# Editing a nanobody against an Actinomycetes toxin

The target is a toxin from Actinomycetes, or possibly one domain of it: MDRIEREILIEAPIARVWTLVTRPGWWIGDGDPSVHTFTEKDGHVVVHDPKYGDFPIHPAGSDEPRYVAYRSPWAGASTLVEFFLSESGAGTLLRVVESGFDSLELSDTERGEAVDGNTKGWEAQMAHAKRLTE

The starting nanobody, numbered sequentially along the chain: QVQLQESGGGSVQAGGSLRLSCVASGSIFRIIVTDWYRQAPGKQRELVAGINSNGNTYYGDFVKGRFTISRDNAKNTVYLQMDSLKPEDTAVYYCAAIRRAGPPGFYTYWGHGTQVTVSS

Here is the predicted structure of the unmutated complex.
């Protein structure tokens, strides 16, 4: 229960999906990452969403065009968010993995709510990724 | 974990004013957005106004400067001042609070709503 994995087939070339997933914090908000502005800091980017606020997003590795990862903020902590891309015919299989919920200082009930809420959040954001890139 | 109580609804004649209140209680530490929505019978729920933790405000297009959202942090209360009311503003008005967790998982809490009726 400390790991979320979701996958979606996007009918677009891998380079197009790569452009989206390398935008820091593209998964923040209501499905339009173009509203974001950014402040660059040493080693990370603060994503400013006009509705939801500010999110420090730390890079956590990449292997273009197949993999990119970030540390995603929770109050005083973070989870690891990993995006995996592979070609599937003329399209792209995009997979997200979020992990490290057990490192958050949450009760068992709160951790369950976090995993459930972020599972639904990833389902929505993966659908947005498909819409934005097709 | 978060409870929202709306008040200030009622009946008013066209051109009149009402002030709605949304009082938050419970685990309110990480509320980052408070919105007002409305729903008229047979219509979809639509955004009226919102305010975030930075104090930035936004309004639905139909508001046209007639409504003002504001916040009193000492009372954990968000207000919607509604001026120049029209019969078209008749609806149930809902307060919604968004609690920050970790993206993309934002938790939304809804109040039970307060009726606003504007007669001609």
């Amino acid at each position: 229960m400390d790991r979320i994995e979701r996958e979606i087939l996007i009918e677009a070339p891998i380079a197009r999906v790569w452009t989206l997933v390398t935008r820091p914090g593209w998964w923040i908000g209501d499905g339009d990452p173009s509203v974001h502005t950014f402040t660059e800091k040493d080693g990370h980017v603060v994503v400013h969403d006009p509705k939801y606020g500010d999110f420090p997003i730390h890079p956590a590795g990449s292997d273009e065009p197949r993999y990119v990862a970030y540390r995603s903020p929770w109050a005083g902590a973070s989870t690891l968010v990993e995006f995996f891309l592979s070609e599937s015919g003329a399209g792209t299989l995009l997979r997200v993995v979020e992990s490290g919920f057990d490192s958050l200082e949450l009760s068992d009930t709160e951790r369950g709510e976090a995993v459930d809420g972020n599972t639904k959040g990833w389902e929505a954001q993966m659908a947005h990724a498909k819409r934005l890139t097709e | 974990q978060v409870q929202l109580q709306e008040s200030g609804g009622g009946s008013v004649q066209a051109g009149g004013s009402l002030r709605l209140s949304c009082v938050a209680s419970g685990s309110i530490f990480r509320i980052i957005v408070t919105d007002w929505y409305r729903q008229a019978p047979g219509k979809q729920r639509e955004l009226v106004a919102g305010i975030n933790s930075n104090g930035n405000t936004y309004y639905g297009d139909f508001v046209k400067g007639r409504f003002t959202i504001s916040r009193d942090n000492a009372k954990n209360t968000v207000y919607l001042q509604m001026d120049s009311l029209k019969p078209e503003d008749t609806a149930v008005y809902y307060c919604a609070a968004i609690r920050r967790a970790g993206p993309p998982g934002f938790y939304t809490y809804w109040g039970h709503g307060t009726q606003v009726t504007v007669s001609s």

All structures and binding outcomes here come from computation, not experiment.

Design 1. Should I expect the nanobody edit F106Y to boost binding? Result: No, expect about the same binding. In the binder's CDR3 loop, F106 rests against target Y52 and F55. Tyrosine keeps the Y52 contact but loses F55, while binder P103 picks up target W27. These small shifts may offset one another. The starting design remains the current lead.

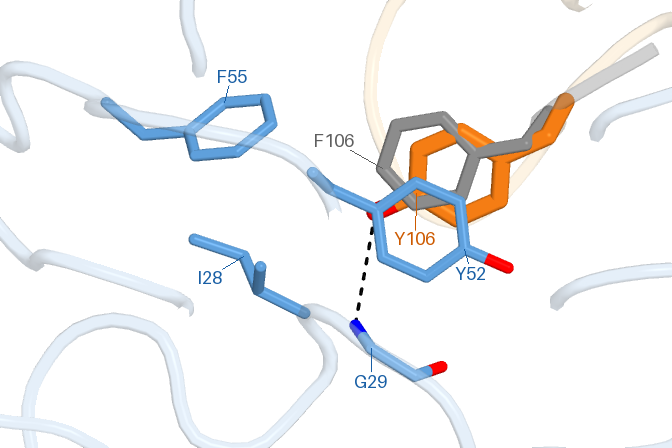
F106Y beside target I28, G29, Y52 and F55, with the old side chain in gray, the new one in orange and target residues in blue. The close-ups each come from a single predicted structure, whose polar contacts are dashed; the discussion ignores those that don't recur across predictions.

Design 2. Before I put F106W/Y107R on the order sheet, does it hurt binding? Result: Yes, predicted binding suffers badly. In the current lead, binder F106 sits against target Y52 and F55, and binder Y107 hydrogen-bonds to the backbone of target E113 and A114. The edited nanobody cannot be placed reliably, so there are no new contacts to explain the decline. Both edits are dropped.

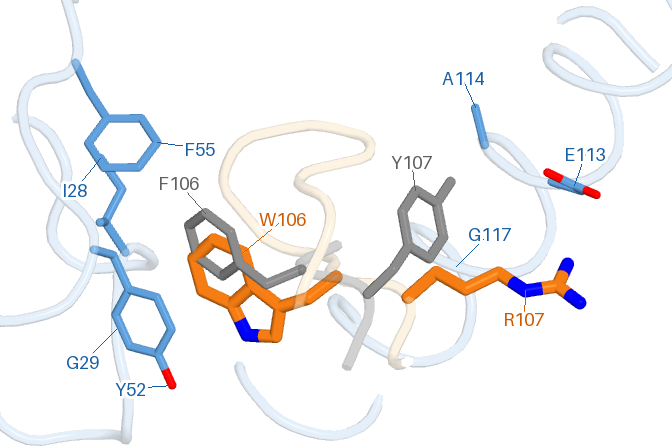
F106W/Y107R with target I28, Y52, F55, E113 and A114.

Design 3. Does the N56D/Y58R variant lose affinity? Result: No, it gains predicted affinity. In CDR2, Y58 only grazes target K51, whereas R58 packs against it. Binder position 56 stays peripheral, brushing target P50 and now H48 too. Elsewhere, binder V33 reaches target Y52, binder N54 hydrogen-bonds to target D54, and binder R100 moves its hydrogen bond from the backbone of target D54 to that of P73. Arginine's long, flexible chain may fit beside the lysine despite their like charges, though neither edit is tested alone. Both join the current lead.

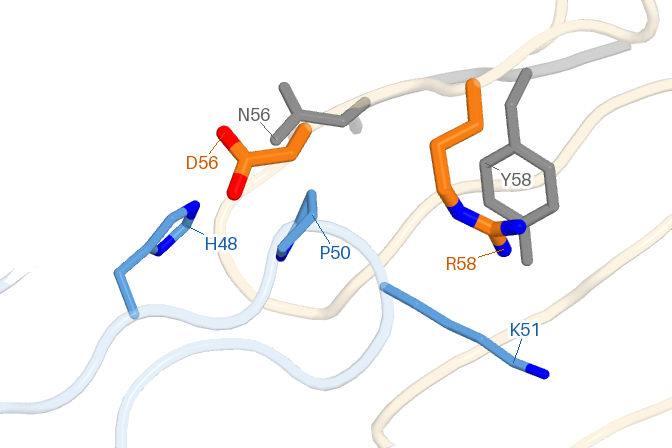
N56D/Y58R with target H48, P50 and K51.

Design 4. How does G102L/F106M fare against the current lead? Result: It is predicted to fare far worse. Binder G102 only skims target P73, W74 and N118, while leucine presses on W74 and A114. Binder M106 keeps target Y52 but gives up F55. The binder gains other contacts, including a salt bridge from R99 to target E113, yet its A101 and P103 leave target W74 and P73, respectively. CDR3 may need glycine's flexibility, the aromatic ring, or both. Neither edit is kept.

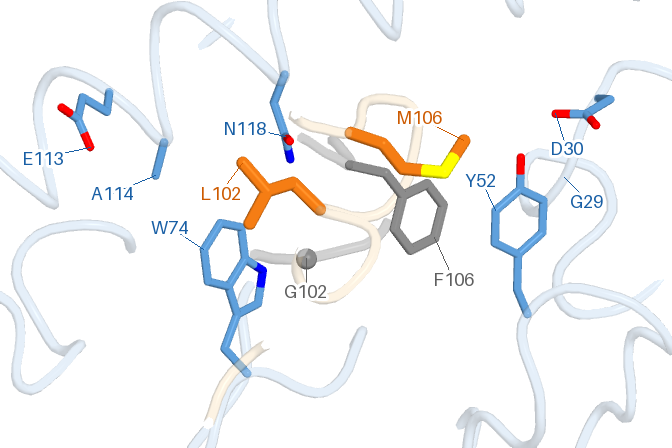
G102L/F106M among target residues including Y52, W74, E113, A114 and N118.

Design 5. What is your best estimate: does R100N strengthen, weaken or preserve binding? Result: It strengthens binding, by this computed estimate. In CDR3, R100 lies against target F55 and hydrogen-bonds to the backbone of target P73. The shorter asparagine hardly reaches F55, and binder P103 also loses its contact with P73. These losses do not explain the gain, although a small, neutral side chain may be easier to accommodate here. R100N is carried forward.

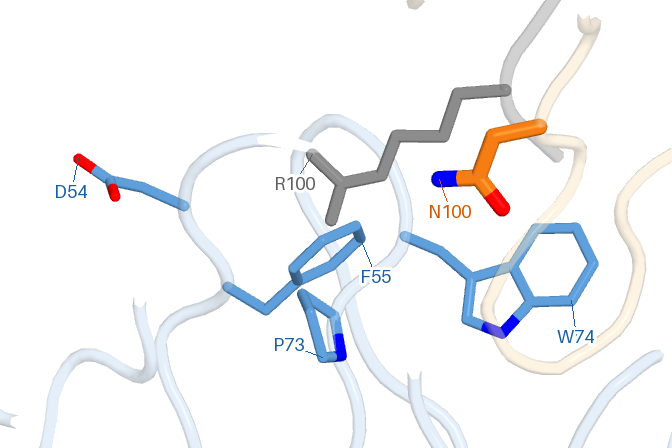
R100N with target D54, F55, P73 and W74.

Design 6. Should I expect a boost from R30V/R58W? Result: No, expect a steep decline. In CDR1, R30 lightly touches target W74, A75 and L106, while valine finds no lasting partner. Binder W58 still meets target K51. Binder I28 gains target E110 and binder F106 gains target I28, but the hydrogen bonds from binder N54 to target D54 and from binder G102 to target N118 disappear. The added packing may be a poor substitute for them. The current lead stands.

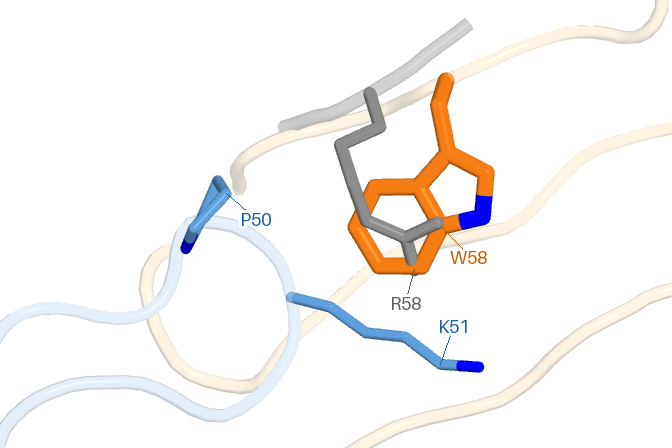
R58W beside target P50 and K51.

Design 7. Before I order R58W/G105Y, will it hurt binding? Result: Yes, modelled binding suffers heavily. Binder W58 retains the contact with target K51. In CDR3, G105 bonds through its backbone to target N118, whereas tyrosine lies along target helix residues G117, K120 and G121. Binder P104 gains target N118 but loses Q125. The hydrogen bonds from binder N54 and G102 vanish as in design 6, which hints that the shared R58W contributes. Both edits are discarded.

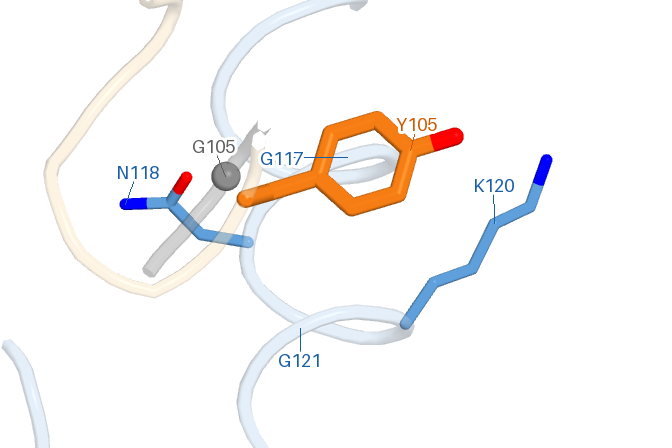
G105Y with target G117, N118, K120 and G121.

Design 8. Does the D35S variant lose affinity? Result: Yes, a large loss is predicted. Binder D35, in CDR1, forms a salt bridge with target K51 in the starting design, though it only brushes that lysine in the current lead. Serine makes no stable target contact, and the nanobody docks differently. A negative charge near the lysine may help orient the binder even without close contact. D35 stays.

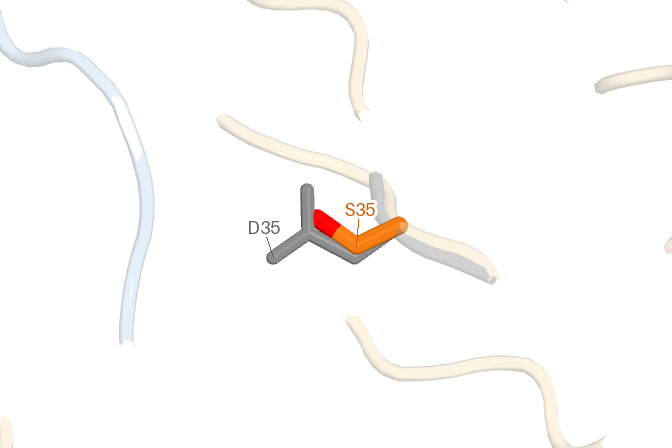
D35S with the old binder laid onto the new pose, where no target residue is close enough to draw.

Design 9. Briefly, how does I28T/F29S/A101V compare with the current lead? Result: It is predicted to fare far better. Binder positions 28 and 29, in CDR1, have no lasting target contact before or after. In CDR3, A101 rests on target W74, while V101 hydrogen-bonds to W74 through its backbone and packs against target E113 and A114. Binder N100 now meets W74, and binder Y107 gains a hydrogen bond to target D116. Valine's compact branch plausibly fills space beside the helix, but the CDR1 edits could contribute indirectly. All three join the current lead.

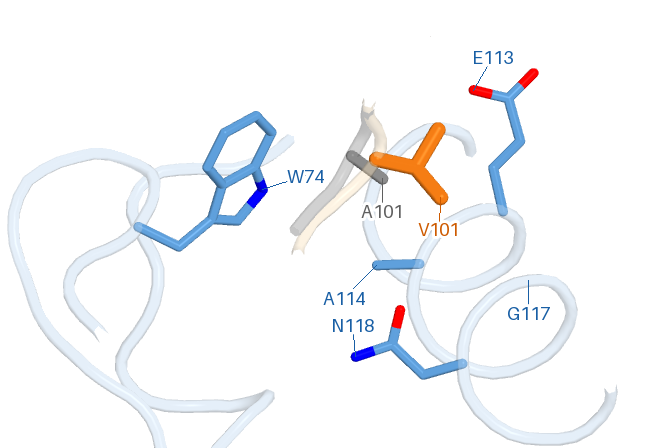
A101V with target W74, E113, A114, G117 and N118.

Design 10. By your best estimate, does I98F strengthen, weaken or preserve binding? Result: It weakens binding, by this prediction. Binder I98, in CDR3, sits against target Y52, but phenylalanine contacts K51 instead. Binder P103 loses target I28, binder F106 loses target F55, and binder Y107 shifts its packing from target G117 to E113. The larger ring seems to unsettle the rest of the loop, and I98 is retained.

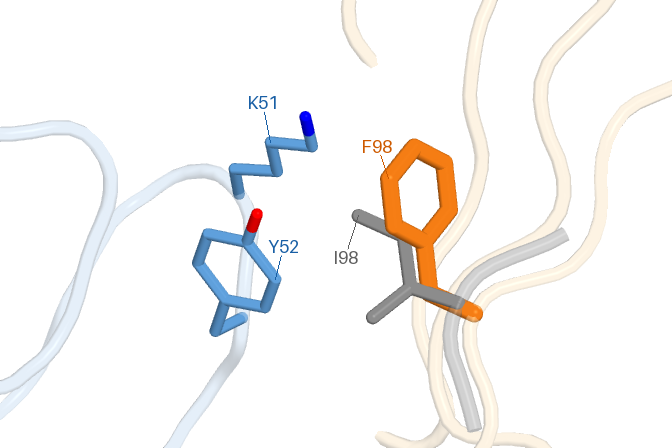
I98F beside target K51 and Y52.

Design 11. Is I98Y/P103W/F106Q likely to boost binding? Result: No, expect a sharp decline. Binder Y98 keeps target Y52 and adds packing and a hydrogen bond with K51. Binder W103 extends proline's contacts with target I28 and F55 to G29 and Y52, and takes over the backbone bond to target N118 from binder G102. Binder Q106 hydrogen-bonds to target Y52 but leaves F55. The new contacts apparently cannot offset the cost, which may lie in losing proline's rigidity, losing phenylalanine's ring or enlarging position 98. None is kept.

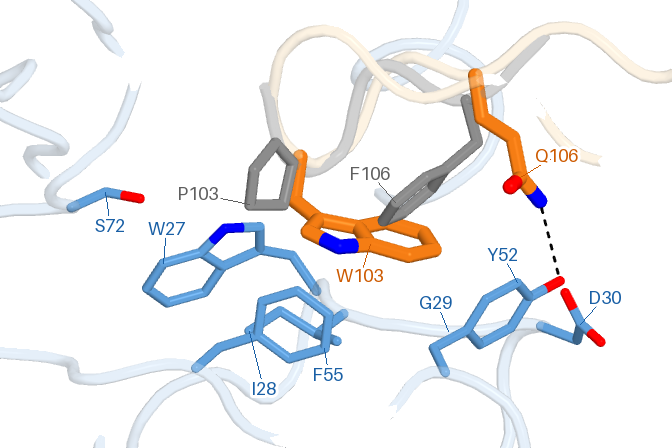
P103W/F106Q among target residues including W27, I28, G29, Y52 and F55.

Design 12. Before G105S goes on the order sheet, does it hurt binding? Result: Yes, predicted binding suffers. Binder G105 now only skims target G117 and N118, and serine presses against both. Binder P103 gains a backbone bond to target N118, but binder R30 and N100 lose their packing with target W74, and binder V101 loses its hydrogen bond to it. Even a small side chain facing the helix may lever the loop away from that tryptophan. Glycine stays.

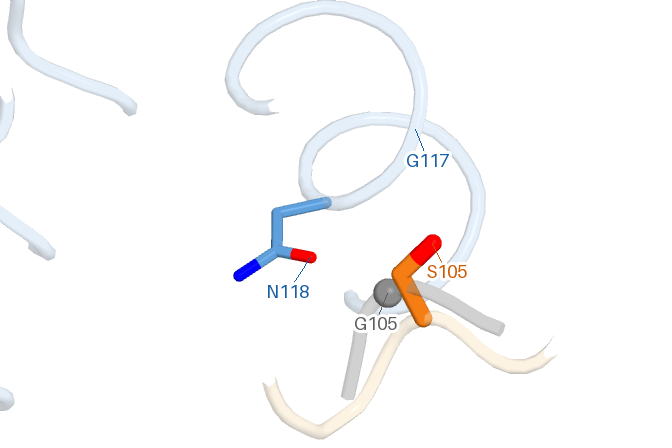
G105S beside target G117 and N118.

Design 13. Does V33T/R58N lose affinity for the target? Result: Yes, computed affinity falls steeply. Binder V33, in CDR1, nestles against target K51 and Y52, and the similarly sized but polar threonine trades this for a hydrogen bond to the K51 backbone. Binder N58 no longer holds K51 as arginine does, and binder N52 loses its bond to that lysine's backbone. Binder P103 gains a bond to target N118, but packing around K51 probably matters more. The pair is dropped.

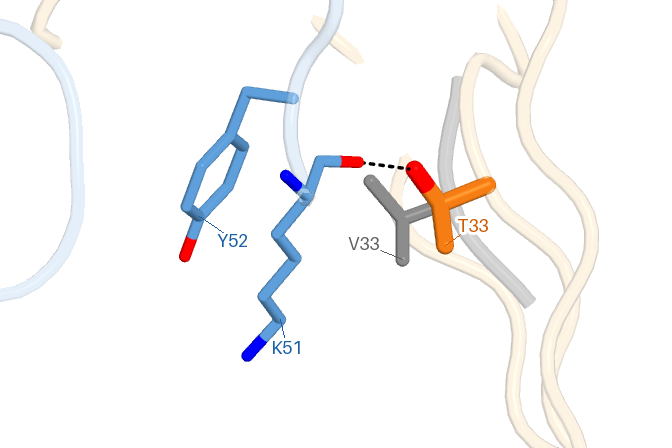
V33T with target K51 and Y52.

Design 14. How, in short, does V33W fare against the current lead? Result: It fares far worse in the prediction. Valine fits against target K51 and Y52, whereas the tryptophan variant yields no trustworthy binding arrangement. Crowding by the large ring is a reasonable guess, with no contacts to confirm it. The binder keeps V33.

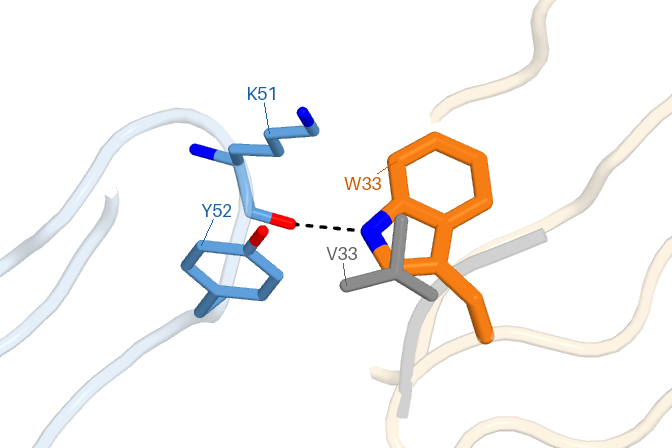
V33W with target K51 and Y52.

Design 15. Would you estimate that R58E/P104I/G105N strengthens, weakens or preserves binding? Result: It greatly weakens predicted binding. Despite its complementary charge, binder E58 only grazes target K51, where arginine packs. Binder I104 keeps proline's contacts with target W27, G121, W122 and Q125 and adds N118. Binder N105 sits more closely than glycine against target G117 and N118, hydrogen-bonding to the latter. The same target W74 contacts vanish as with G105S, which casts suspicion on position 105 without clearing the other edits. The current lead stands.

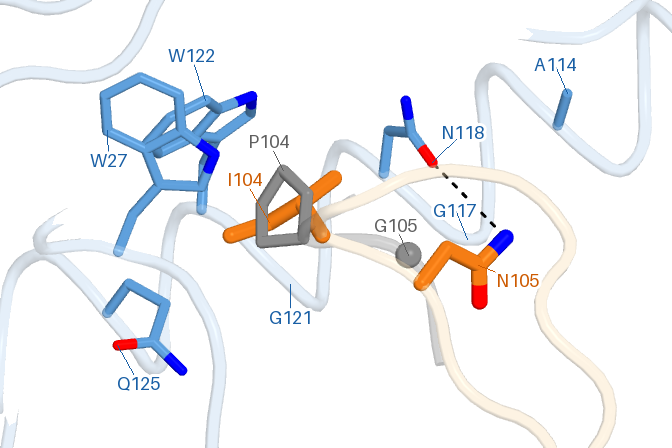
P104I/G105N among target residues including W27, G117, N118, W122 and Q125.

Design 16. Should I expect I32M/P103N/Y107H to boost binding? Result: No, expect a large decline. In CDR1, M32 keeps isoleucine's contact with target Y52 and adds F55. Binder N103 keeps target F55 and gains a backbone bond to N118, but loses target I28. Binder H107 gives up tyrosine's hydrogen bonds to target E113, D116 and G117, perhaps because it is too short. Contacts with target W74 are lost again, and the positive charges of binder R58 and target K51 draw close. No single edit can be blamed, and none is kept.

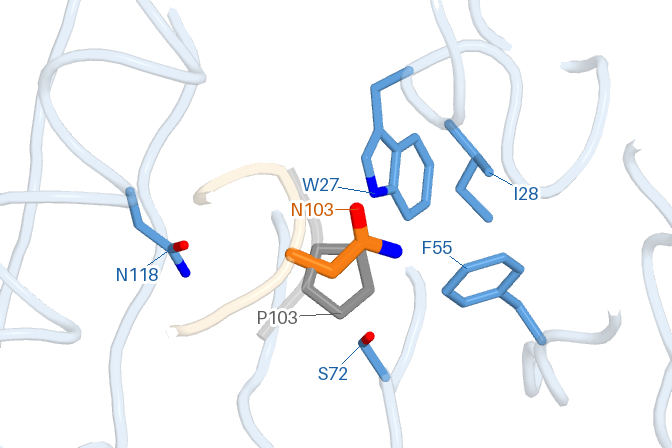
P103N with target W27, I28, F55, S72 and N118.

The best overall is design 9, which carries I28T/F29S/N56D/Y58R/R100N/A101V. It is predicted to bind far better than the start, with a confidently modelled interface.

Its sequence: QVQLQESGGGSVQAGGSLRLSCVASGSTSRIIVTDWYRQAPGKQRELVAGINSNGDTRYGDFVKGRFTISRDNAKNTVYLQMDSLKPEDTAVYYCAAIRNVGPPGFYTYWGHGTQVTVSS

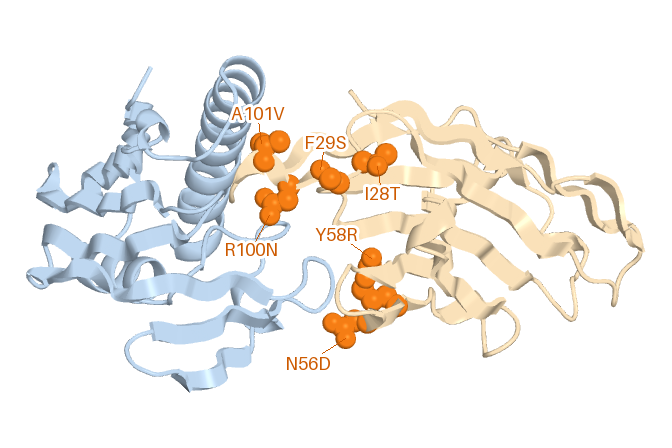
The whole final complex, with the target in pale blue, the binder in pale orange and side chains that differ from the start as orange spheres.

So what does this target want? Around the target's P50–Y52 loop, the predictions favor modest aliphatic side chains at binder I32, V33 and I98, with an aromatic F106 spanning target Y52 and F55. Tyrosine at 106 does about as well. They also favor keeping the binder's acidic D35 and its long R58, which arrives together with D56, while binder N52 and N54 supply hydrogen bonds.

Near target W74 and the neighboring helix, the predictions favor a compact CDR3, with asparagine over arginine at 100, valine at 101 and glycines at 102 and 105. Binder P103 covers target I28 and F55, and binder P104 fits against target W27, G121, W122 and Q125. Binder Y107 hydrogen-bonds to the helix, while binder R30 and R99 form salt bridges with target E110 and E113, respectively. Several of these preferences rest on combined edits or contacts alone.

The clearest things to avoid, from single edits, are tryptophan at binder position 33, serine at 35, phenylalanine at 98 and even a small side chain at 105. More broadly, the predictions favor preserving the fit around target K51, Y52 and W74 over adding contacts at its expense.